The target was a PqqD family protein from Tolumonas, or possibly one domain of it, and the binder was a nanobody.

Target sequence: MFLVRNPDVPSTEMKGEHVVMDLVSGKYFSLQGTAGVIWQLLSSPHTEAELVTKLAQQYQLDEANCYHDTHPFLEQLLAKGLIVQRD

Starting nanobody: QVQLQESGGGLVQAGGSLRLSCAASGGTLFIQAMAWFRQAPGKAREFAAGINVISGSTDYEDSVKGRFTISRDNAKNTMYLQMNSLKPEDTAVYYCAAQKNPFQDVSKPPGPPDYWGKGTQVTVSS

Predicted starting complex, target first:
Amino acid sequence: MFLVRNPDVPSTEMKGEHVVMDLVSGKYFSLQGTAGVIWQLLSSPHTEAELVTKLAQQYQLDEANCYHDTHPFLEQLLAKGLIVQRD
Amino acid sequence: QVQLQESGGGLVQAGGSLRLSCAASGGTLFIQAMAWFRQAPGKAREFAAGINVISGSTDYEDSVKGRFTISRDNAKNTMYLQMNSLKPEDTAVYYCAAQKNPFQDVSKPPGPPDYWGKGTQVTVSS
């Protein structure tokens, strides 16, 4: 199960900060720091496991702690229509 | 959950210096800002200094500007407060605080801190 940015979502990037529109609310949100890193990675398809492994390596965290933070964030991105699942 | 652990408090003479540390652990992946608040006896807890973890921008309450310096070691997830030229009025419990906000609504100011340490006592004697 691959995750990727929803191509219909307008977004812009400046100095690692991404501003995206929540398709459900129509509000604009800033994705900074690690949230921005995940958004950048999801410009191409990734499984959640691939994301967690990359983040754990980048931030020198064990994968369990990294999953615990990353999973709820990905669920929020899915719920807001910012990312989609693909086979 | 984020755990915040302060250290470095103590008793110091007026005019002296202390350096406070706050180590962050647990779910630290999405921390975007950290700050020091202080609470003097009989008073409300008040902002003293803050740092944006992403940009490095700092902000200070007027009464500590030029005397206190906030900094952060990103690799260690540790924030510091260098406190110089201490005054008896700086006597307070100092709390470390952190904010996680991966979805900052661009139309609103940042929200309050989500996580707090237990505090460390700083006592400045005359």
């Amino acid at each position: 199960m691959f995750l990727v940015r929803n191509p219909d979502v307008p977004s812009t990037e400046m100095k690692g900060e991404h501003v995206v529109m929540d398709l459900v609310s129509g509000k604009y949100f800033s994705l900074q720091g690690t949230a921005g890193v995940i958004w950048q990675l999801l410009s191409s398809p990734h499984t959640e496991a691939e994301l967690v492994t990359k983040l754990a390596q980048q931030y020198q965290l064990d994968e369990a702690n990294c999953y615990h933070d990353t999973h709820p964030f990905l669920e929020q991105l899915l719920a807001k229509g910012l990312i989609v699942q693909r086979d | 959950q984020v755990q915040l652990q302060e250290s470095g408090g103590g008793l110091v003479q007026a005019g002296g210096s202390l350096r406070l540390s706050c180590a962050a652990s647990g779910g630290t992946l999405f921390i975007q800002a950290m700050a020091w608040f202080r609470q003097a006896p009989g008073k409300a807890r008040e902002f003293a200094a803050g740092i944006n973890v992403i940009s490095g921008s700092t902000d200070y309450e007027d009464s500590v500007k030029g005397r206190f310096t906030i900094s952060r070691d990103n690799a260690k997830n540790t924030m510091y407060l260098q406190m110089n030229s201490l005054k008896p009025e700086d006597t307070a419990v100092y709390y470390c605080a952190a904010q996680k906000n991966p979805f900052q609504d661009v139309s609103k100011p940042p929200g309050p801190p989500d996580y707090w340490g237990k505090g460390t006592q700083v006592t400045v004697s005359s």

The site combined a strand running from target K27 to L31, a short loop at Q32 and G33, and a helical surface including T34, A35, I38, D69 and F73. The nanobody's CDR1 lay against the helices, CDR2 touched the loop, and CDR3 paired with the strand through backbone hydrogen bonds while also reaching the helices.

All structures and outcomes here came from scored predictions of the complex, not from experiments. Residues are numbered sequentially along each chain, without an antibody numbering scheme. Every edit was to the binder, and each design was made from, and compared with, the best design so far.

## Design 1: K100->R/F103->G

In CDR3, binder K100 formed a salt bridge with target D69, and binder F103 packed against target F29, L31, F73, Q76, L77 and K80. The edited nanobody was predicted to bind more weakly, and it had no reliable pose. Arginine keeps the positive charge, so losing the phenyl ring seemed the likelier cause, although the edits were not separated.

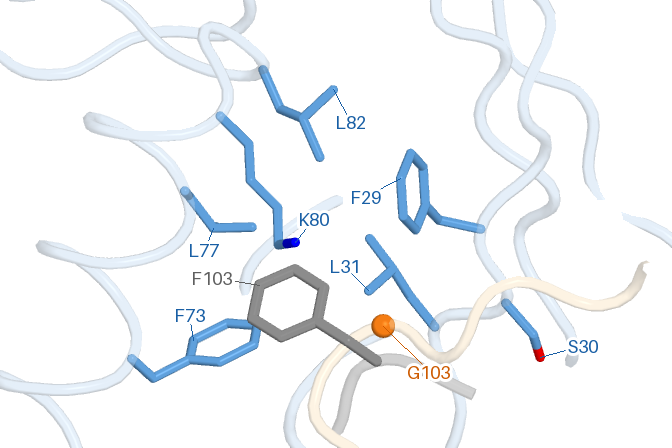
F103->G beside target F29, L31, F73 and L77, with the old side chain gray, the new residue orange and the target's residues blue. Only one of the repeated predictions is pictured each time, with dashes for its possible hydrogen bonds; only those that persist from model to model count as bonds in the text.

## Design 2: T28->I/I54->V

Binder T28, in CDR1, only grazed target D69, while binder I54, in CDR2, rested on target Q32 and G33. The modelled interaction got stronger, and both edits were kept. The new I28 packed against target L61 and made a backbone hydrogen bond to D69, binder L29 gained contact with target C66, and V54 still covered target G33. A nonpolar isoleucine meeting a leucine plausibly helped, but the valine may also have contributed.

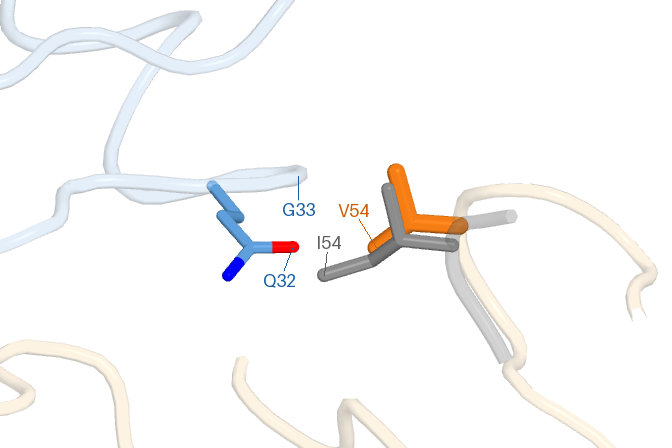
I54->V next to target Q32 and G33.

## Design 3: F30->S/P102->T

Binder F30 lay against target T34, A35, I38, D69 and F73, and binder P102 also pressed on F73. This design scored far below the best design so far, with no dependable placement on the target. Two rings had given way to small polar side chains, probably leaving the nonpolar surface around target F73 poorly covered.

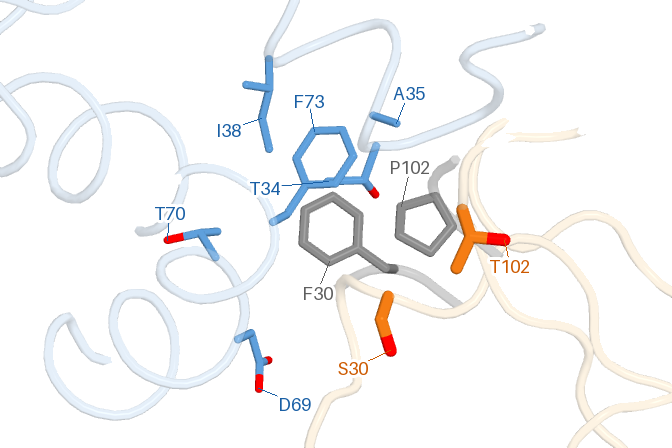
F30->S/P102->T with target T34, A35, I38, D69 and F73.

## Design 4: Q32->N/F103->G

The binder's Q32, in CDR1, hydrogen-bonded to the backbone of the target's own Q32. Binder F103 sat among target F29, L31, L77, K80 and L82. The result was a poorer predicted binder. N32 merely brushed the target loop, and G103 hardly reached target S30 and L31. Both edits had removed an interaction, and either loss could have mattered.

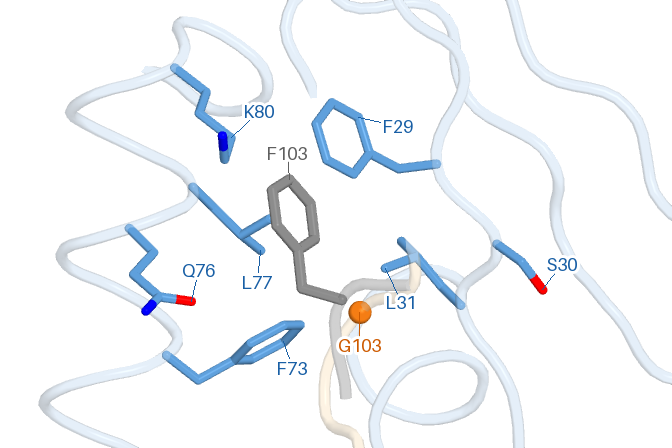
F103->G near target F29, S30, L31, F73 and L77.

## Design 5: Q104->L/D105->I

Binder Q104 shared a backbone hydrogen bond with target S30, and binder D105 leaned on target F29. The modelled interface deteriorated sharply. Both contacts survived, and binder V54 gained one with target Q32, but binder L29, F103 and V106 lost packing against target C66, L82 and S30, respectively. The greasier side chains found no new partners and may have shifted the fit, though these contact changes hardly explained so large a drop.

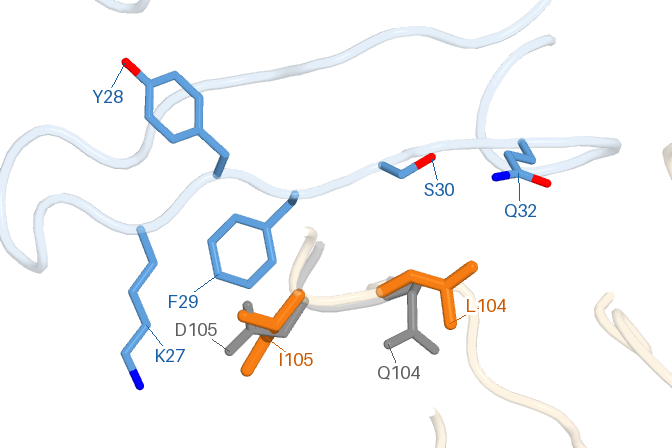
Q104->L/D105->I along target Y28, F29 and S30.

## Design 6: Q32->N/S55->D

Binder Q32 still held its hydrogen bond to the backbone of target Q32, whereas binder S55, in CDR2, had no stable contact. This design was predicted to bind more tightly and became the best design so far. N32 barely reached the target, and D55 had no lasting partner, so the contacts did not explain the gain. The lost hydrogen bond was evidently dispensable here.

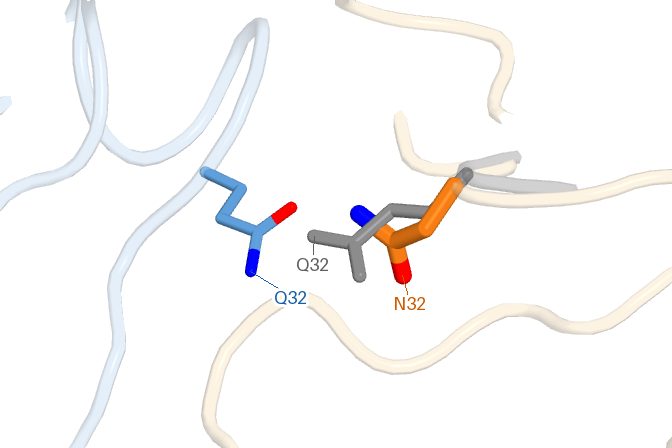
Binder Q32->N opposite target Q32.

## Design 7: F103->G/S107->D

Binder F103 covered target F29, L31, F73, Q76, L77, K80 and L82, while binder S107 made no regular contact. The modelled interaction got weaker. G103 only skimmed the strand, and D107 found no partner. Binder D105 and V106 stopped packing on target F29, and binder K108 was no longer near the like-charged target K27. Relief of that repulsion apparently did not offset the lost packing.

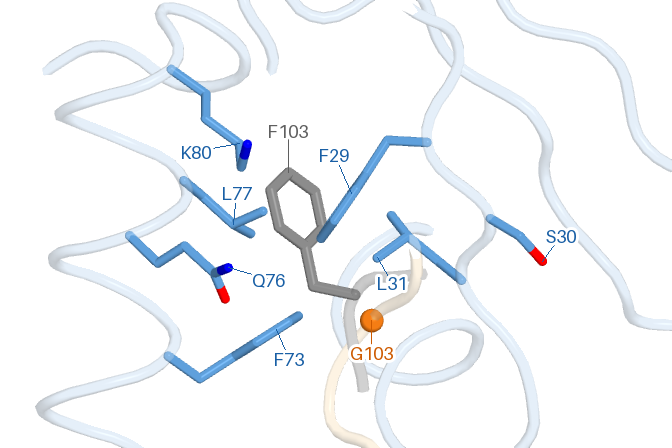
F103->G with target F29, L31, F73, L77 and K80.

## Design 8: F103->G/P112->G

Binder F103 occupied the same patch between strand and helix, and binder P112, later in CDR3, had no steady contact with the target. The pair gave a much poorer predicted binder. G103 kept only faint contact with target S30 and L31, and G112 stayed unengaged. Proline restricts the backbone and glycine frees it, so a looser CDR3 may have compounded the loss of the ring.

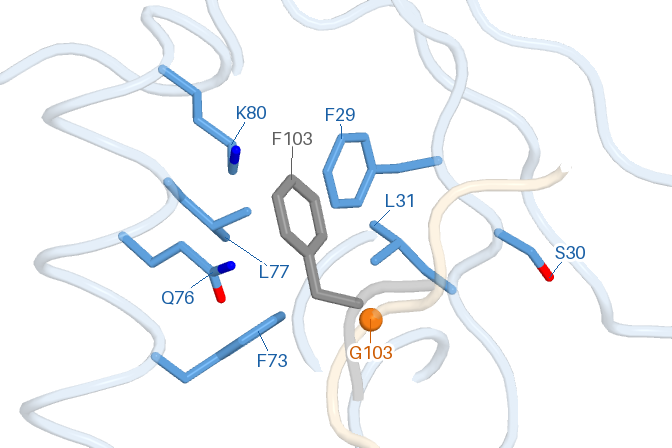
F103->G facing target F29, S30, L31 and F73.

## Design 9: L29->N/F30->H/V54->T/F103->V

Binder L29 packed on target T34, Y59 and D69, with backbone hydrogen bonds to T34 and D69. Binder F30 covered the neighboring helical surface, V54 grazed target G33, and F103 filled its usual patch. The design was predicted to bind far more weakly and had no convincing pose. Making three nonpolar side chains more polar while shrinking a fourth probably removed too much hydrophobic contact, but no single edit could be blamed.

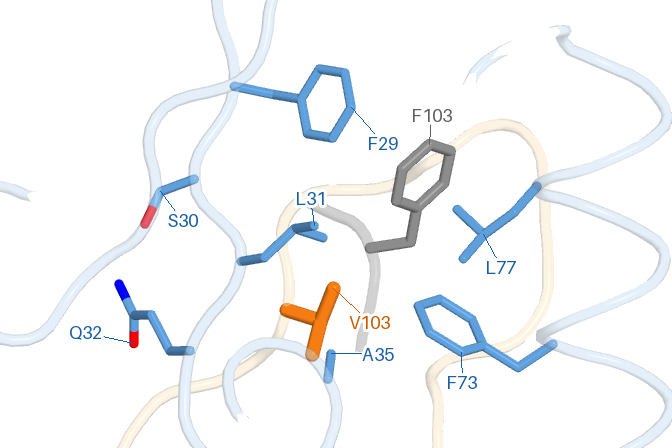
F103->V beside target F29, L31, F73 and L77.

## Design 10: G27->H/F103->Y/Q104->F/V106->Q

Binder G27 lay just within reach of target D69, and F103 bridged strand and helix. Binder Q104 and V106 made backbone hydrogen bonds to target S30 and Y28, with V106 also packing on Y28, F29 and S30. This design scored below the best design so far. H27 gained packing on target N65 and H68, but Y103, F104 and Q106 touched the strand only lightly. Losing the backbone pairing probably outweighed the histidine's new contacts.

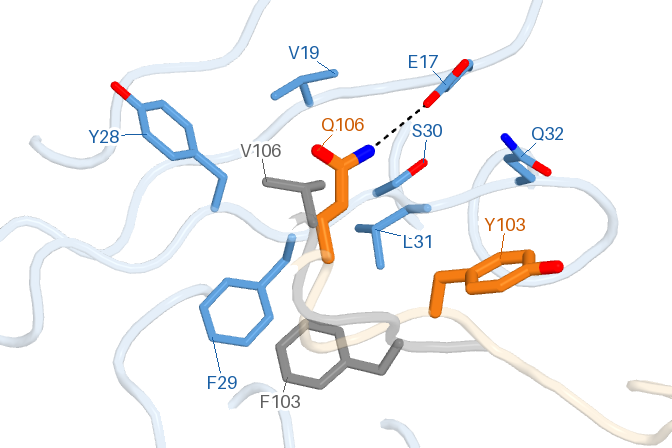
F103->Y/V106->Q with target E17, V19, Y28, F29 and S30.

## Design 11: N52->S/K100->R/F103->G/S107->D

Binder N52, in CDR2, and S107 had no stable contacts. Binder K100 paired with target D69, and F103 packed on the patch around target F29, L31 and F73. The modelled interface improved, and all four edits were carried forward.

R100 kept the salt bridge, G103 skimmed the strand, D107 grazed target K27, and S52 stayed unengaged. Binder L29 gained packing on target L61, and P102 gained a backbone hydrogen bond to target Q76. Binder D105 lost its packing on target F29, and K108 was no longer near target K27.

Design 7 had made two of these edits on the same parent, so adding N52->S/K100->R turned a predicted loss into a gain. Arginine's broader charged group may have seated the loop better, but it had not been enough alongside G103 in design 1. The benefit seemed to depend on the combination.

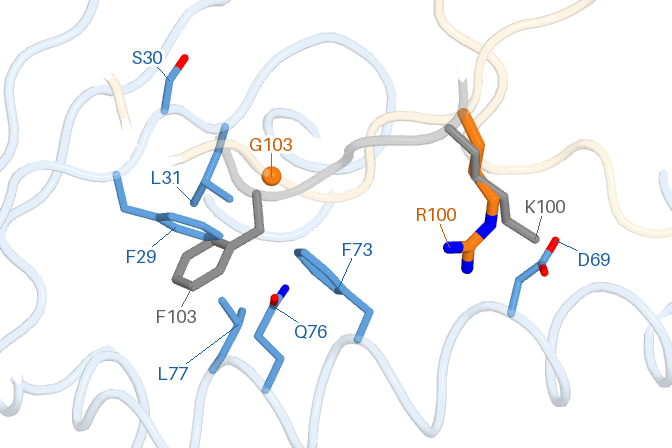
F103->G/K100->R with target F29, L31, D69, F73 and Q76.

## Design 12: L29->W/D105->L

Binder L29 now nestled against target T34, L55, Y59, L61 and D69, while binder D105 lightly touched target Y28, F29 and K80. The modelled interaction became much weaker, and no trustworthy pose emerged. Tryptophan may have been too bulky for the leucine's niche, although the other edit echoed design 5 in making position 105 nonpolar.

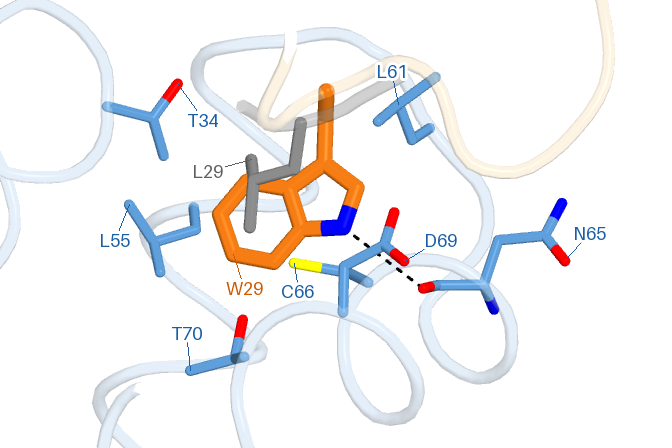
L29->W among target T34, L55, L61, C66 and D69.

## Design 13: L29->V/R100->Y/P102->L/V106->R

Binder L29 filled its niche, R100 paired with target D69, P102 contacted target F73 and Q76, and V106 was backbone-bonded to target Y28. The design scored far below its parent and could not be placed with confidence. Valine has less reach than leucine, tyrosine cannot form a salt bridge, and R106 put a positive charge near the strand bearing target K27. Any of these, or losing the rigid proline, could have hurt.

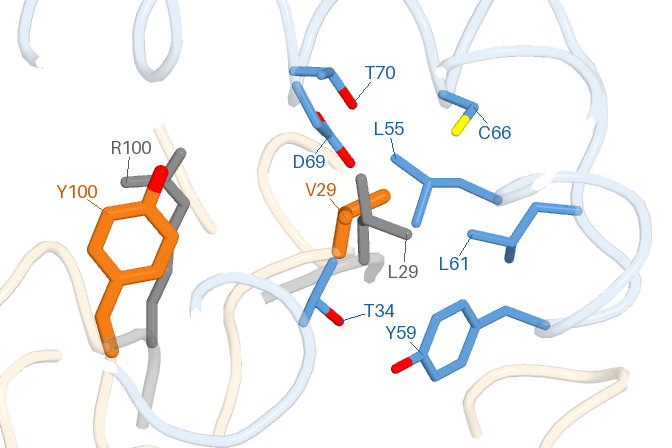
L29->V/R100->Y with target T34, L55, Y59, L61 and D69.

## Design 14: I28->T/V54->P/N101->L/Q104->G

Binder I28 packed on target L61, V54 rested on target G33, N101 brushed target Q32 and A35, and Q104 was backbone-bonded to target S30. This was a far poorer predicted binder, without a settled pose. Threonine probably gave up the L61 packing, while proline and glycine may have disturbed the shapes of CDR2 and CDR3.

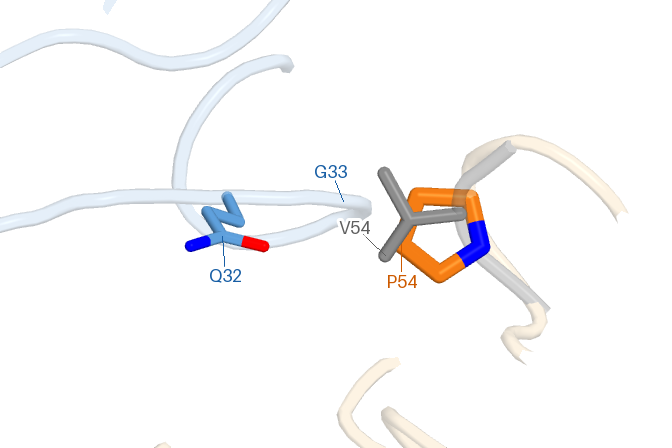
V54->P, laid onto the earlier design's pose, beside target Q32 and G33.

## Design 15: F30->Q/P102->S

Binder F30 covered target T34, A35, I38, D69 and F73. Binder P102 packed on F73 and made a backbone hydrogen bond to target Q76. The modelled interface deteriorated greatly, leaving no reliable pose. As in design 3, polar replacements seemed ill suited to the surface around target F73, though the two positions had again changed together.

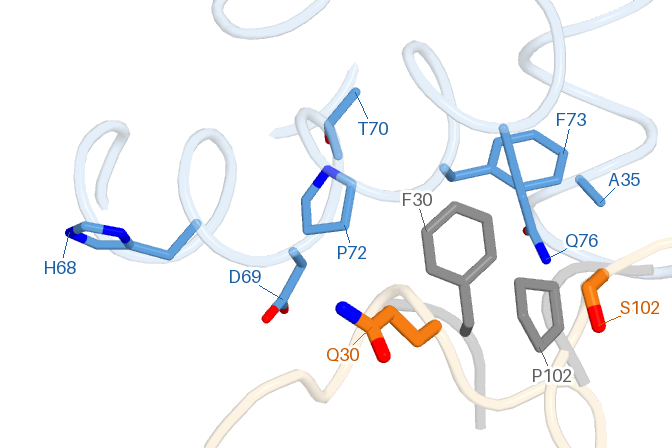
F30->Q/P102->S near target A35, D69, F73 and Q76.

## Design 16: V54->P/R100->N

Binder V54 lay on target G33, and binder R100 formed the salt bridge with target D69. The edited nanobody was predicted to bind much more weakly. P54 still packed on G33, but N100 had no steady partner. Binder L29 also lost target L55, and P102 lost its bond to target Q76. The short, neutral asparagine was the likelier cause, though an effect of proline could not be excluded.

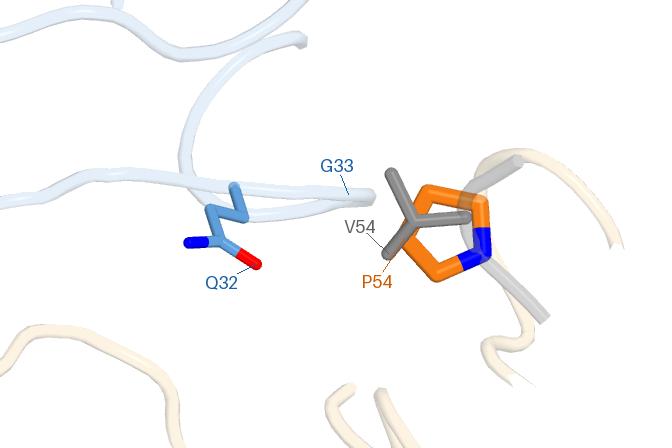
V54->P against target Q32 and G33.

## Design 17: L29->F/D107->E

Binder L29 sat against target T34, L55, Y59, L61 and D69, while binder D107 only grazed target K27. The design scored far below the best design so far, and its pose was uncertain. Since glutamate preserves the charge at a marginal contact, the rigid phenyl ring fitting poorly in the leucine's place was the more plausible explanation.

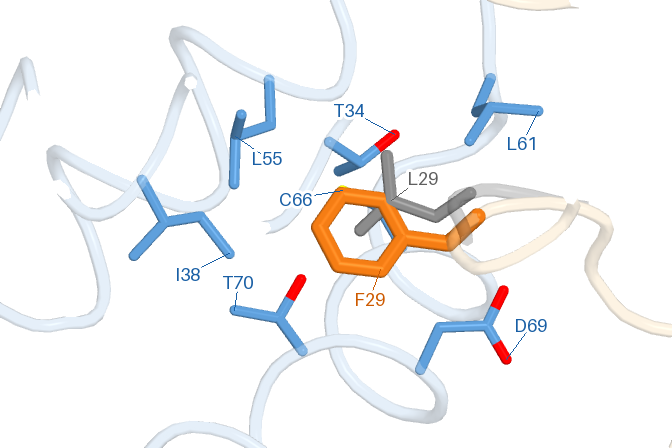
L29->F among target T34, I38, L55, L61 and D69.

## The overall best design

Design 11 was the best overall, carrying T28->I/Q32->N/N52->S/I54->V/S55->D/K100->R/F103->G/S107->D. It was predicted to bind far more tightly than the starting nanobody, although its modelled interface was only moderately certain.

Final sequence: QVQLQESGGGLVQAGGSLRLSCAASGGILFINAMAWFRQAPGKAREFAAGISVVDGSTDYEDSVKGRFTISRDNAKNTMYLQMNSLKPEDTAVYYCAAQRNPGQDVDKPPGPPDYWGKGTQVTVSS

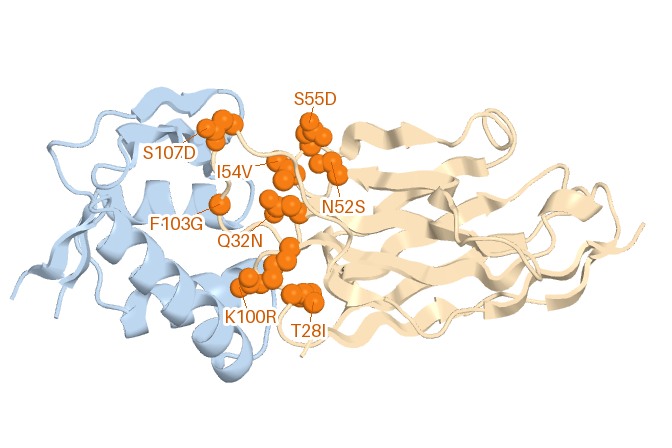
The final complex, with the target pale blue, the binder pale orange and the side chains that differ from the start as orange spheres.

Against this target, the predictions favored a hydrophobic CDR1: binder I28 on target L61, L29 against target T34, L55 and Y59, and F30 over target A35, I38 and F73. In CDR3 they favored lysine or arginine at 100 to pair with target D69, proline at 102 against target F73, and backbone pairing of binder Q104 and V106 with target S30 and Y28. A compact valine at binder 54 sufficed to cover target G33. Binder F103 was dispensable in only one combination, despite its extensive packing.

The predictions disfavored designs with a larger, smaller or polar residue at binder 29, polar replacements at 30 and 102, a neutral residue at 100, nonpolar ones at 104 and 105, or proline at 54. Since edits always came in groups, these preferences remained inferences, best supported where several designs agreed.